Scientist: The target is a GntR family transcriptional regulator from Actinomycetes, or possibly one domain of it: MTGSIRLPKMAELVALELRRRIVRGELAEGDALPAEPQLMAEFSVSRPTLREAFRVLESEKLISIRRGARGGARVHIPDGSVVARYAGLILEHRSATLQDVYAARTVIEAPCAGLLAGRRTVGDLDRLRAALAEAEALIGDPSAFIRAHLRFHALVVELSGNQTLIVLNGMVRDIIDRANWSHVDLDAGTEANVRANLSGLRAHVRLVELVAAGDREGAVRVWRTHLEKAHEYLLGTKPMATVLDLLR

The starting design is a 71-residue minibinder: MKFSFSDFHKYLSDEDLERIVKRFARIYGMSEERARKSLNRAASNLKNPSTLKLFAEYFFDLIKDDEDFRV

Predicted starting complex, target first:
């Protein structure tokens, strides 16, 4: 062994145990950690040592710390957005375009529609129909419609039941959202925008019908085509294939 | 200007509008009464006559698709 073995500091051990509780679900999203005096007693550590462990967990996005009367450490269960920032930096270094990221989204998300069709329940259909009705009601309000549209897409992935695809899709979606944040939506409410939104609703209706019928191959095909058309529209409304800029 | 679902009479017959309500209720798994309320809400969010026409075309396509699957 080159160099000496370093014994773990107490802060590292405290962080390791709290991390284990969070990741294994012993502490749930939004839960408060036990009060600092309680944790100090439990781990037999000083307050500075406990605070050092908290800084590690906060840097890992596993807790957030709030000050004041409602202060304390709150648990956050990791999802795909946790890795999206670093993935975005890597993609920018590799000169990935927004078109490149959209293509990857299609490869991840379209099979989720097929998985959903093959495993759907009555409750899944109820949720899909409710999300569809919400989007339909909002078609005349472009900003509200976009959010409802995104919720429907997220629901398709969630109900696929594949945890890996859910995490990967979450990462890719966060990258897309960050890229689009830097752009002004100049087409909202235009005739072209309304036509694109209505075309998308028609595809959503068709997907729900295919899922209800258990038609896996049809669901994949419809969803792939829908995603490809949506991406063509979105890229066509922005000058040039945009380079991802996540260093702002 | 605000629109209601009844404003679609400019482009669609009473029969077509009733079929749209029934199709919407079936697609979304709701009663016809709730479907009418939802369609009215969607219409009230529209802002100009050209958008109203586009939405009417969308509704017509929905009932036309239903007929195409009745073989």
């Amino acid at each position: 062994m080159t160099g000496s073995i370093r014994l773990p500091k107490m802060a590292e051990l405290v962080a390791l145990e709290l991390r284990r509780r969070i990741v294994r679900g012993e502490l749930a999203e939004g839960d408060a950690l036990p009060a600092e005096p309680q944790l100090m007693a439990e781990f037999s550590v000083s307050r500075p040592t406990l605070r050092e462990a908290f800084r590690v967990l906060e840097s890992e996005k596993l807790i957030s710390i709030r000050r004041g009367a409602r202060g304390g450490a709150r648990v956050h269960i990791p999802d795909g957005s946790v890795v999206a920032r670093y993935a975005g930096l890597i993609l920018e270094h590799r000169s990935a375009t927004l078109q490149d990221v959209y293509a990857a989204r299609t490869v991840i998300e379209a099979p989720c529609a097929g998985l959903l069709a093959g495993r759907r329940t009555v409750g899944d259909l109820d949720r899909l129909r409710a999300a569809l009705a919400e989007a339909e009601a909002l078609i005349g309000d472009p900003s509200a419609f976009i959010r409802a549209h995104l919720r429907f897409h997220a629901l398709v992935v969630e109900l696929s039941g594949n945890q890996t695809l859910i995490v990967l899709n979450g990462m890719v979606r966060d990258i897309i959202d960050r890229a689009n944040w830097s752009h002004v939506d100049l087409d909202a409410g235009t005739e072209a925008n309304v036509r694109a939104n209505l075309s998308g609703l028609r595809a959503h209706v068709r997907l729900v019908e295919l899922v209800a019928a258990g038609d896996r191959e049809g669901a994949v095909r419809v969803w792939r085509t829908h995603l490809e058309k949506a991406h063509e529209y979105l890229l066509g409304t922005k000058p040039m294939a945009t380079v991802l800029d996540l260093l702002r | 200007m605000k629109f209601s679902f009844s404003d679609f009479h400019k482009y669609l017959s009473d029969e077509d509008l009733e079929r749209i309500v029934k199709r919407f209720a079936r697609i979304y798994g709701m009663s016809e009464e709730r479907a009418r309320k939802s369609l009215n809400r969607a219409a009230s969010n529209l802002k100009n006559p050209s958008t109203l026409k586009l939405f009417a075309e969308y509704f017509f396509d929905l009932i036309k698709d239903d007929e195409d699957f009745r073989v």

Where do they meet?

Colleague: Binder helices 2, 3 and 4 cover two mostly helical target stretches, Arg129 to Asp141 and Gly189 to Glu209, which mix nonpolar and charged side chains. Residues numbered above 71 here are the target's, and the rest are the binder's. Every structure, gain, loss and tie is a computational estimate, not a measurement.

Scientist: The first round is Thr51Tyr, in helix 4, where threonine rests against target Val194. Does it improve binding?

Colleague: No, predicted binding is neither better nor worse, so the starting design remains the incumbent. Tyrosine touches Glu191 and Val194 and hydrogen-bonds to the backbones of Gly189 and Glu191, with no evident benefit.

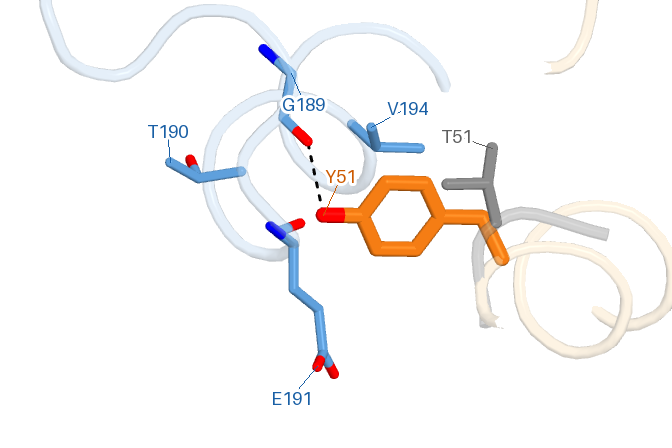
Thr51Tyr, with the old side chain gray, the new one orange, and target Gly189, Thr190, Glu191 and Val194 blue. In every panel, a dashed line is a polar contact in that particular model; the text follows the consensus of the predictions, so the two can differ.

Scientist: Leu39Ile changes a helix 3 residue with no lasting target contact. Is the variant stronger or weaker?

Colleague: Much stronger in the prediction, and it becomes the incumbent. Isoleucine makes no lasting contact either. Binder Phe55 gains packing against target Glu136, while Tyr28, Asn45 and Thr51 lose some of theirs. The helices may settle differently, but the contacts don't explain so large a gain.

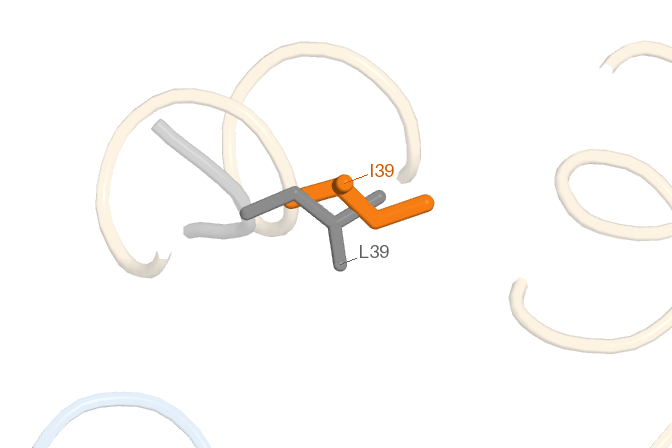
Leu39Ile, with no target residue near enough to draw.

Scientist: Next come Leu54Ala and Lys64Gln, in helix 4. Leucine lies against target Glu191, Val194 and Arg195, while lysine has no regular partner. Which way does binding move?

Colleague: Downward, as modelled, so neither is kept. Alanine reaches only Arg195. The lost packing may be the cost, despite new contacts from binder Ala42 and Asn45, but the mutations aren't separated.

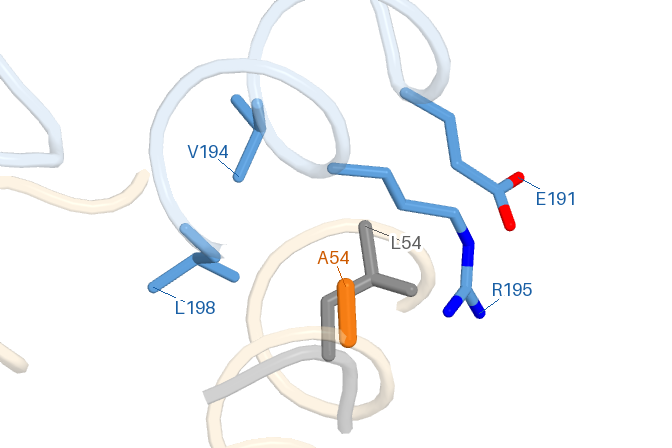
Leu54Ala beside target Glu191, Val194, Arg195 and Leu198.

Scientist: Take Tyr28Phe with Phe59Leu. Tyr28, in helix 2, sits on target Leu132 and Ala133, and Phe59, in helix 4, grazes Glu136. Is this a downgrade?

Colleague: No, a predicted upgrade, and both carry forward. Phe28 keeps those partners and adds Glu136, which Leu59 still only grazes. Helix 3 gains packing on target Ala137 and Gly140. A ring without a hydroxyl may suit this largely nonpolar patch, though either mutation could be responsible.

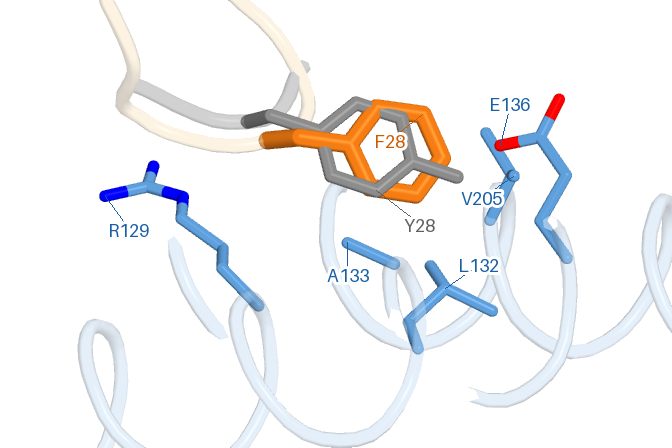
Tyr28Phe among target Arg129, Leu132, Ala133, Glu136 and Val205.

Scientist: Now Leu54Ala comes with Phe8Leu. Leu54 currently touches target Glu191 and Arg195, and Phe8, in helix 1, has no stable target contact. Favourable or unfavourable?

Colleague: Neither; it is computed to be neutral, and the incumbent stays. Ala54 keeps only Arg195, and Leu8 remains unengaged. New hydrogen bonds, from binder Ser38 to Glu136 and Ser50 to Glu191, may offset packing lost here and elsewhere.

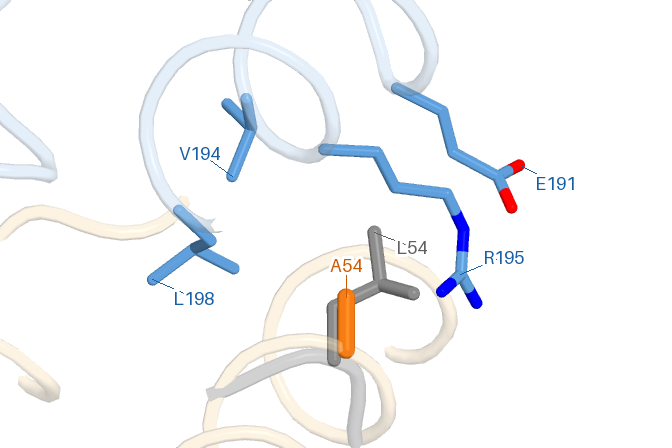
Leu54Ala facing target Glu191, Val194, Arg195 and Leu198.

Scientist: This round combines Phe24Tyr, Phe28Val and Leu54Tyr. In helix 2, Phe24 meets target Glu136, and Phe28 covers Leu132, Ala133 and Glu136. Leu54 touches Glu191 and Arg195. Is it an improvement?

Colleague: No, a predicted regression, so it is dropped. Tyr24 hydrogen-bonds to Glu136 and Tyr54 to Glu191, but Val28 reaches only Leu132. Losing the ring's coverage plausibly outweighs the new bonds, which must compete with water.

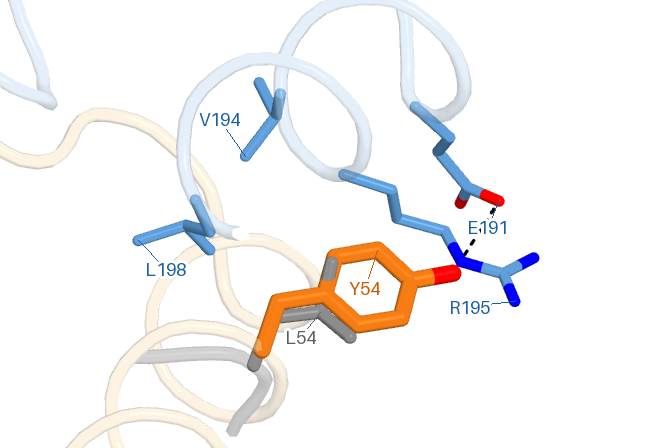
Leu54Tyr near target Glu191, Val194, Arg195 and Leu198.

Scientist: What about Arg26Trp, Phe28Asp and Leu59Val? Arg26, in helix 2, has no settled target partner, Phe28 covers that same patch, and Leu59 brushes Glu136. Stronger or weaker?

Colleague: Far weaker, by prediction, and the incumbent stands. Trp26 skims target Arg129, Val59 loses contact, and Asp28 packs only against Ala133, with its negative charge near Glu136. Repulsion and lost nonpolar contact are likely contributors.

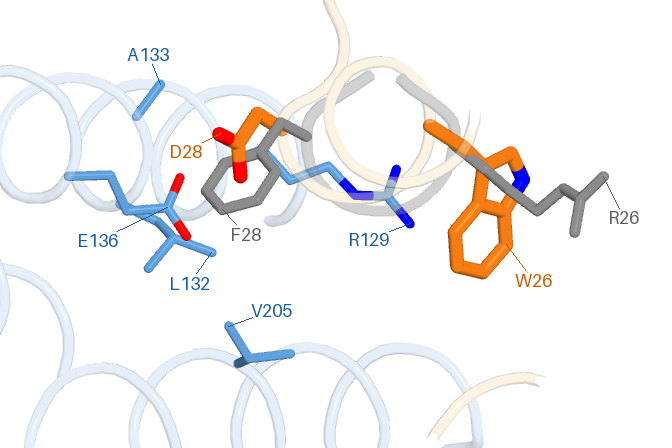
Phe28Asp and Arg26Trp with target Arg129, Leu132, Ala133, Glu136 and Val205.

Scientist: Then Phe28Ile, Asp61Ala and Leu62Gln. Phe28 spans target Leu132, Ala133 and Glu136. In helix 4, Asp61 forms a salt bridge with Arg202, and Leu62 just reaches Val205. Where does binding go?

Colleague: Sharply downward in the model, so none is kept. Ile28 holds only Ala133 and Ala61 loses the bridge, although Gln62 settles against Val205. Being nonpolar may not suffice at position 28, but the other mutations could share the blame.

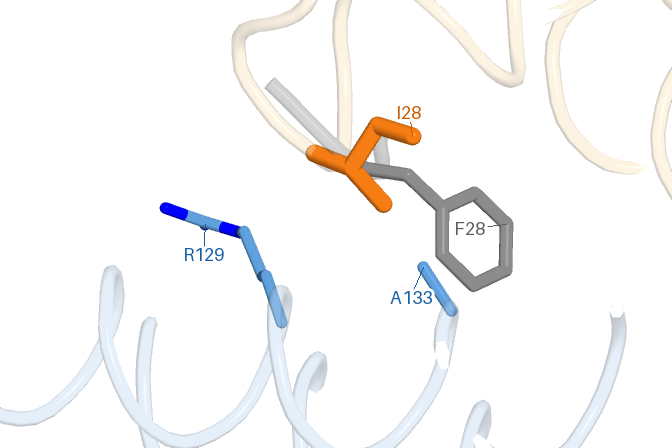
Phe28Ile near target Arg129 and Ala133, with the old binder laid onto the new pose.

Scientist: Consider Ile27Lys and Arg41His. Ile27, in helix 2, touches target Val205 and makes a backbone hydrogen bond to Arg129. Arg41, in helix 3, pairs with Glu134 and leans on Ala137. Should this count as a downgrade?

Colleague: Yes, a large predicted one, and both are discarded. Lys27 trades its contacts for a salt bridge with Glu209, while His41 keeps Ala137 but loses Glu134. The new charge pair apparently cannot replace what goes.

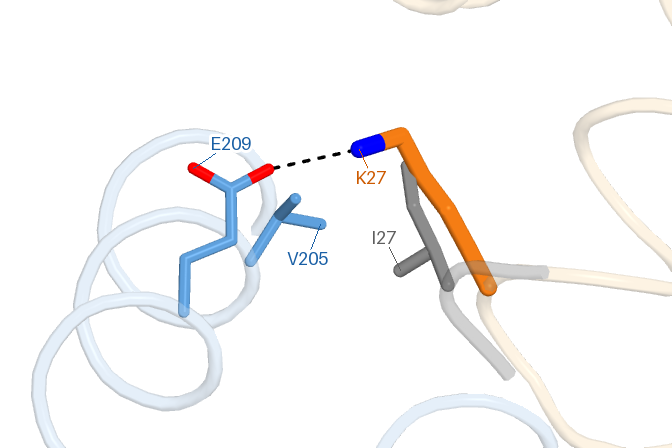
Ile27Lys beside target Val205 and Glu209.

Scientist: Next are Ser38Val, Leu54Ala and Phe55Tyr. Ser38, in helix 3, skims target Ala133 and Ala137. Leu54 touches Glu191 and Arg195, and neighbouring Phe55 lies against Glu136, Ile139 and Leu198. Is the set favourable or unfavourable?

Colleague: Favourable, as computed, and all three join the incumbent. Val38 packs against Glu136 and Ala137, and Tyr55 keeps the ring's contacts while hydrogen-bonding to Glu136. Ala54 retains Arg195, which gains a salt bridge with binder Glu57. A closer fit around Glu136 may explain it, though no mutation earns the credit alone.

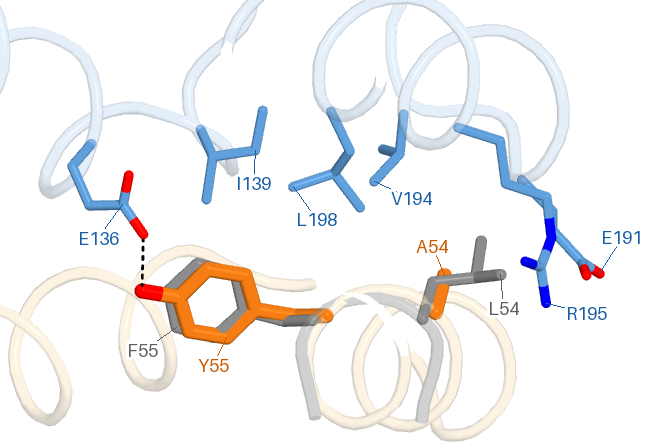
Phe55Tyr and Leu54Ala with target Glu136, Ile139, Glu191, Val194, Arg195 and Leu198.

Scientist: Asp61Glu lengthens the side chain that lies against target Arg202 and pairs with its charge. Does that improve binding?

Colleague: No, it is predicted to be no better or worse, so Asp61 stays. Glutamate hardly reaches Arg202, suggesting that this particular bridge is dispensable.

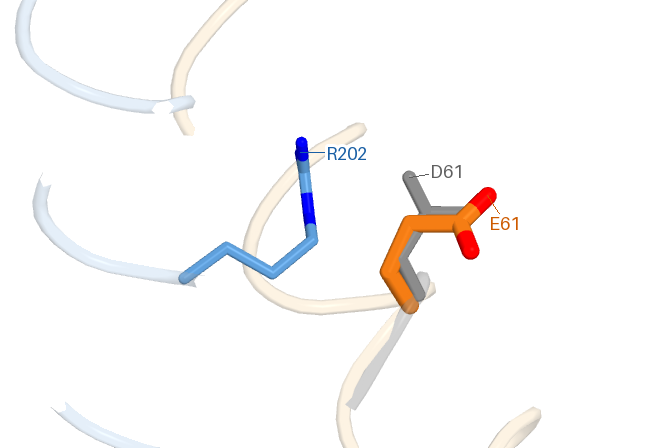
Asp61Glu beside target Arg202.

Scientist: Now Val38Ile, Ala43Ser and Arg70Lys. Val38 touches target Glu136 and Ala137. Ala43, in helix 3, and Arg70, in a loop, lack persistent target contacts. Stronger or weaker?

Colleague: Neither; expected binding is on par with the incumbent, which stays. Ile38 has valine's partners and the other two remain unengaged, so the extra carbon seems to add little.

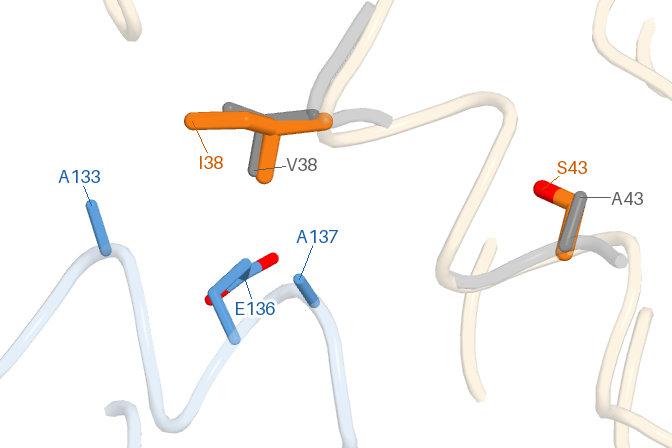
Val38Ile and Ala43Ser with target Ala133, Glu136 and Ala137.

Scientist: Ser50Ala and Lys64Gln are both in helix 4. Serine rests on target Glu191, and lysine has no regular partner. Which direction does binding take?

Colleague: It stays flat in the prediction, and neither is adopted. Ala50 still meets Glu191 and Gln64 gains nothing, so the serine hydroxyl appears unnecessary.

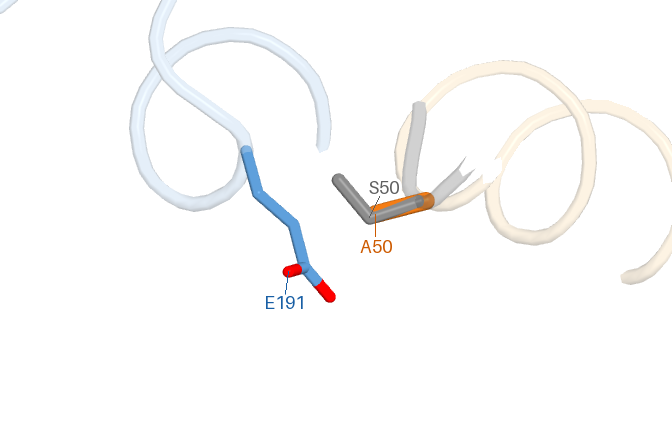
Ser50Ala next to target Glu191.

Scientist: This round has Phe24Val, Met30Leu and Tyr55Phe. Phe24 lies against target Glu136, and Met30, in a loop, grazes Ala133. Tyr55 touches Glu136, Ile139 and Leu198 and hydrogen-bonds to the first. Is it a downgrade?

Colleague: Yes, a modelled downgrade, so the incumbent holds. Val24 scarcely reaches Glu136, Leu30 still grazes Ala133, and Phe55 keeps its packing without the hydrogen bond. A looser hold on Glu136 is the likely cause, through either position 24 or 55.

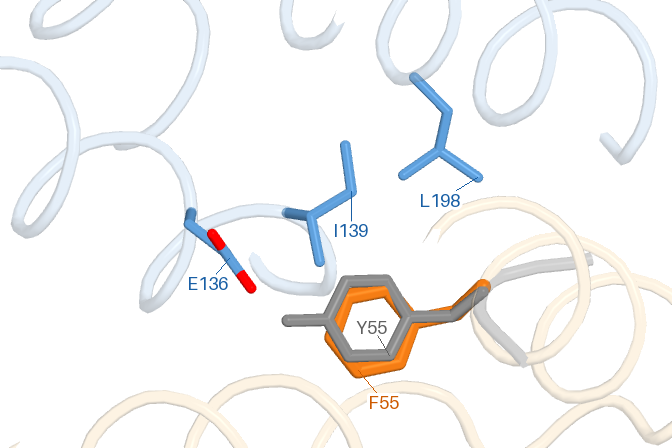
Tyr55Phe with target Glu136, Ile139 and Leu198.

Scientist: Take Tyr55Val with Tyr58Lys. Both helix 4 tyrosines touch and hydrogen-bond to target Glu136. Tyr55 also covers Ile139 and Leu198, and Tyr58 covers Leu198, Leu201 and Arg202. Favourable or unfavourable?

Colleague: Strongly unfavourable, by prediction, and neither is kept. The variant cannot be placed reliably, so its contacts are unknown. Removing both rings probably strips out the centre of the interface.

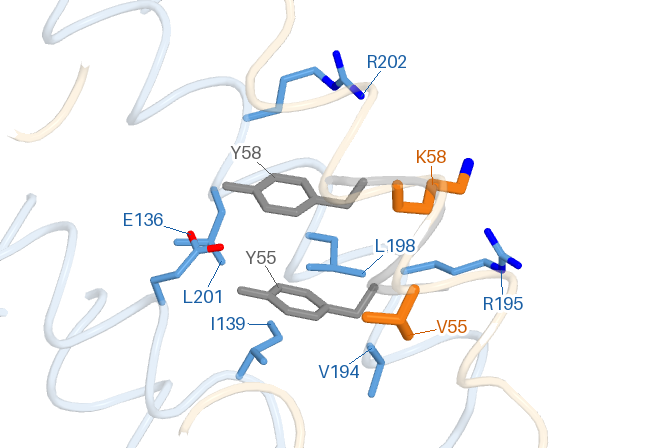
Tyr58Lys and Tyr55Val laid onto the earlier design's pose, near target residues including Glu136, Ile139, Leu198, Leu201 and Arg202.

Scientist: Consider Ile27Tyr, Phe28Trp and Ala54Glu. Ile27 touches target Val205 and has its backbone bond to Arg129. Phe28 now covers Leu132, Ala133, Glu136 and Val205, and Ala54 meets Arg195. Is this an improvement?

Colleague: No, a large predicted regression, leaving the incumbent unchanged. Tyr27 keeps the bond but loses Val205, and Trp28 loses Ala133 and Glu136. Glu54 takes over the Arg195 bridge from binder Glu57 but sits near the like charge of Glu191. Oversized rings and repulsion may both contribute.

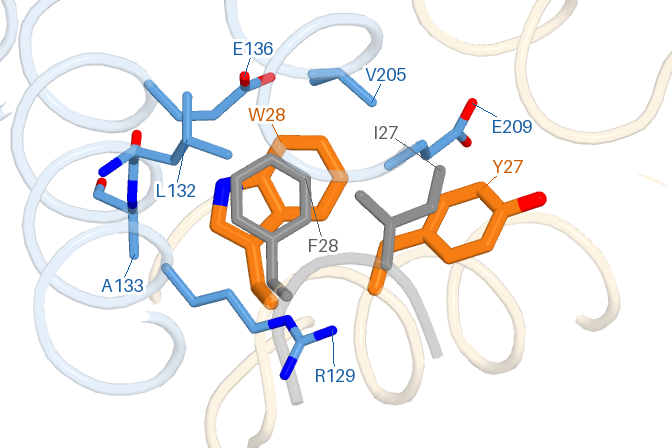
Phe28Trp and Ile27Tyr among target Arg129, Leu132, Ala133, Glu136, Val205 and Glu209.

Scientist: Which design comes out best overall?

Colleague: The one carrying Tyr28Phe, Ser38Val, Leu39Ile, Leu54Ala, Phe55Tyr and Phe59Leu, with a confidently modelled interface and predicted binding far better than the start: MKFSFSDFHKYLSDEDLERIVKRFARIFGMSEERARKVINRAASNLKNPSTLKAYAEYLFDLIKDDEDFRV

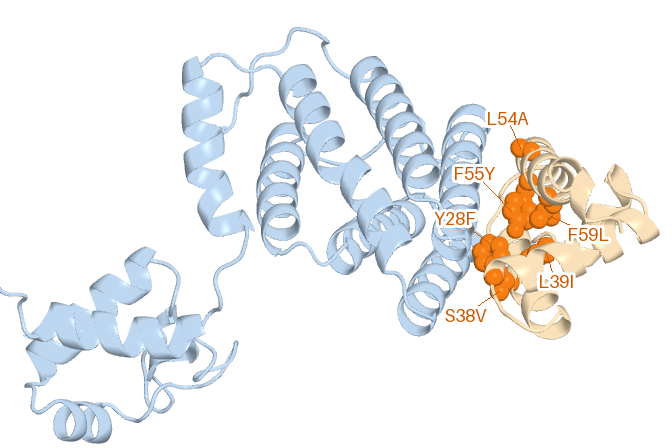
The final complex, with the target pale blue, the binder pale orange, and side chains that differ from the start as orange spheres.

Scientist: So what does this target want from a binder?

Colleague: The predictions favour surrounding target Glu136 with rings: tyrosines at binder positions 55 and 58 that hydrogen-bond to it while covering Leu198, and phenylalanines at 24 and 28. They also favour isoleucine at 27 against Val205, and valine or isoleucine at 38. Isoleucine at 39 gives the only gain traced to a single mutation, despite lacking direct contact. Positions 50, 51 and 61 tolerate the modest or isolated changes of Ser50Ala, Thr51Tyr and Asp61Glu, while alanine at 54 fares differently according to its company.

They disfavour smaller, charged or bulkier replacements for Phe28, lysine or tyrosine at 27, removing both central tyrosines, and placing acids beside target Glu136 or Glu191. Those warnings all come from combined mutations, so each is an inference.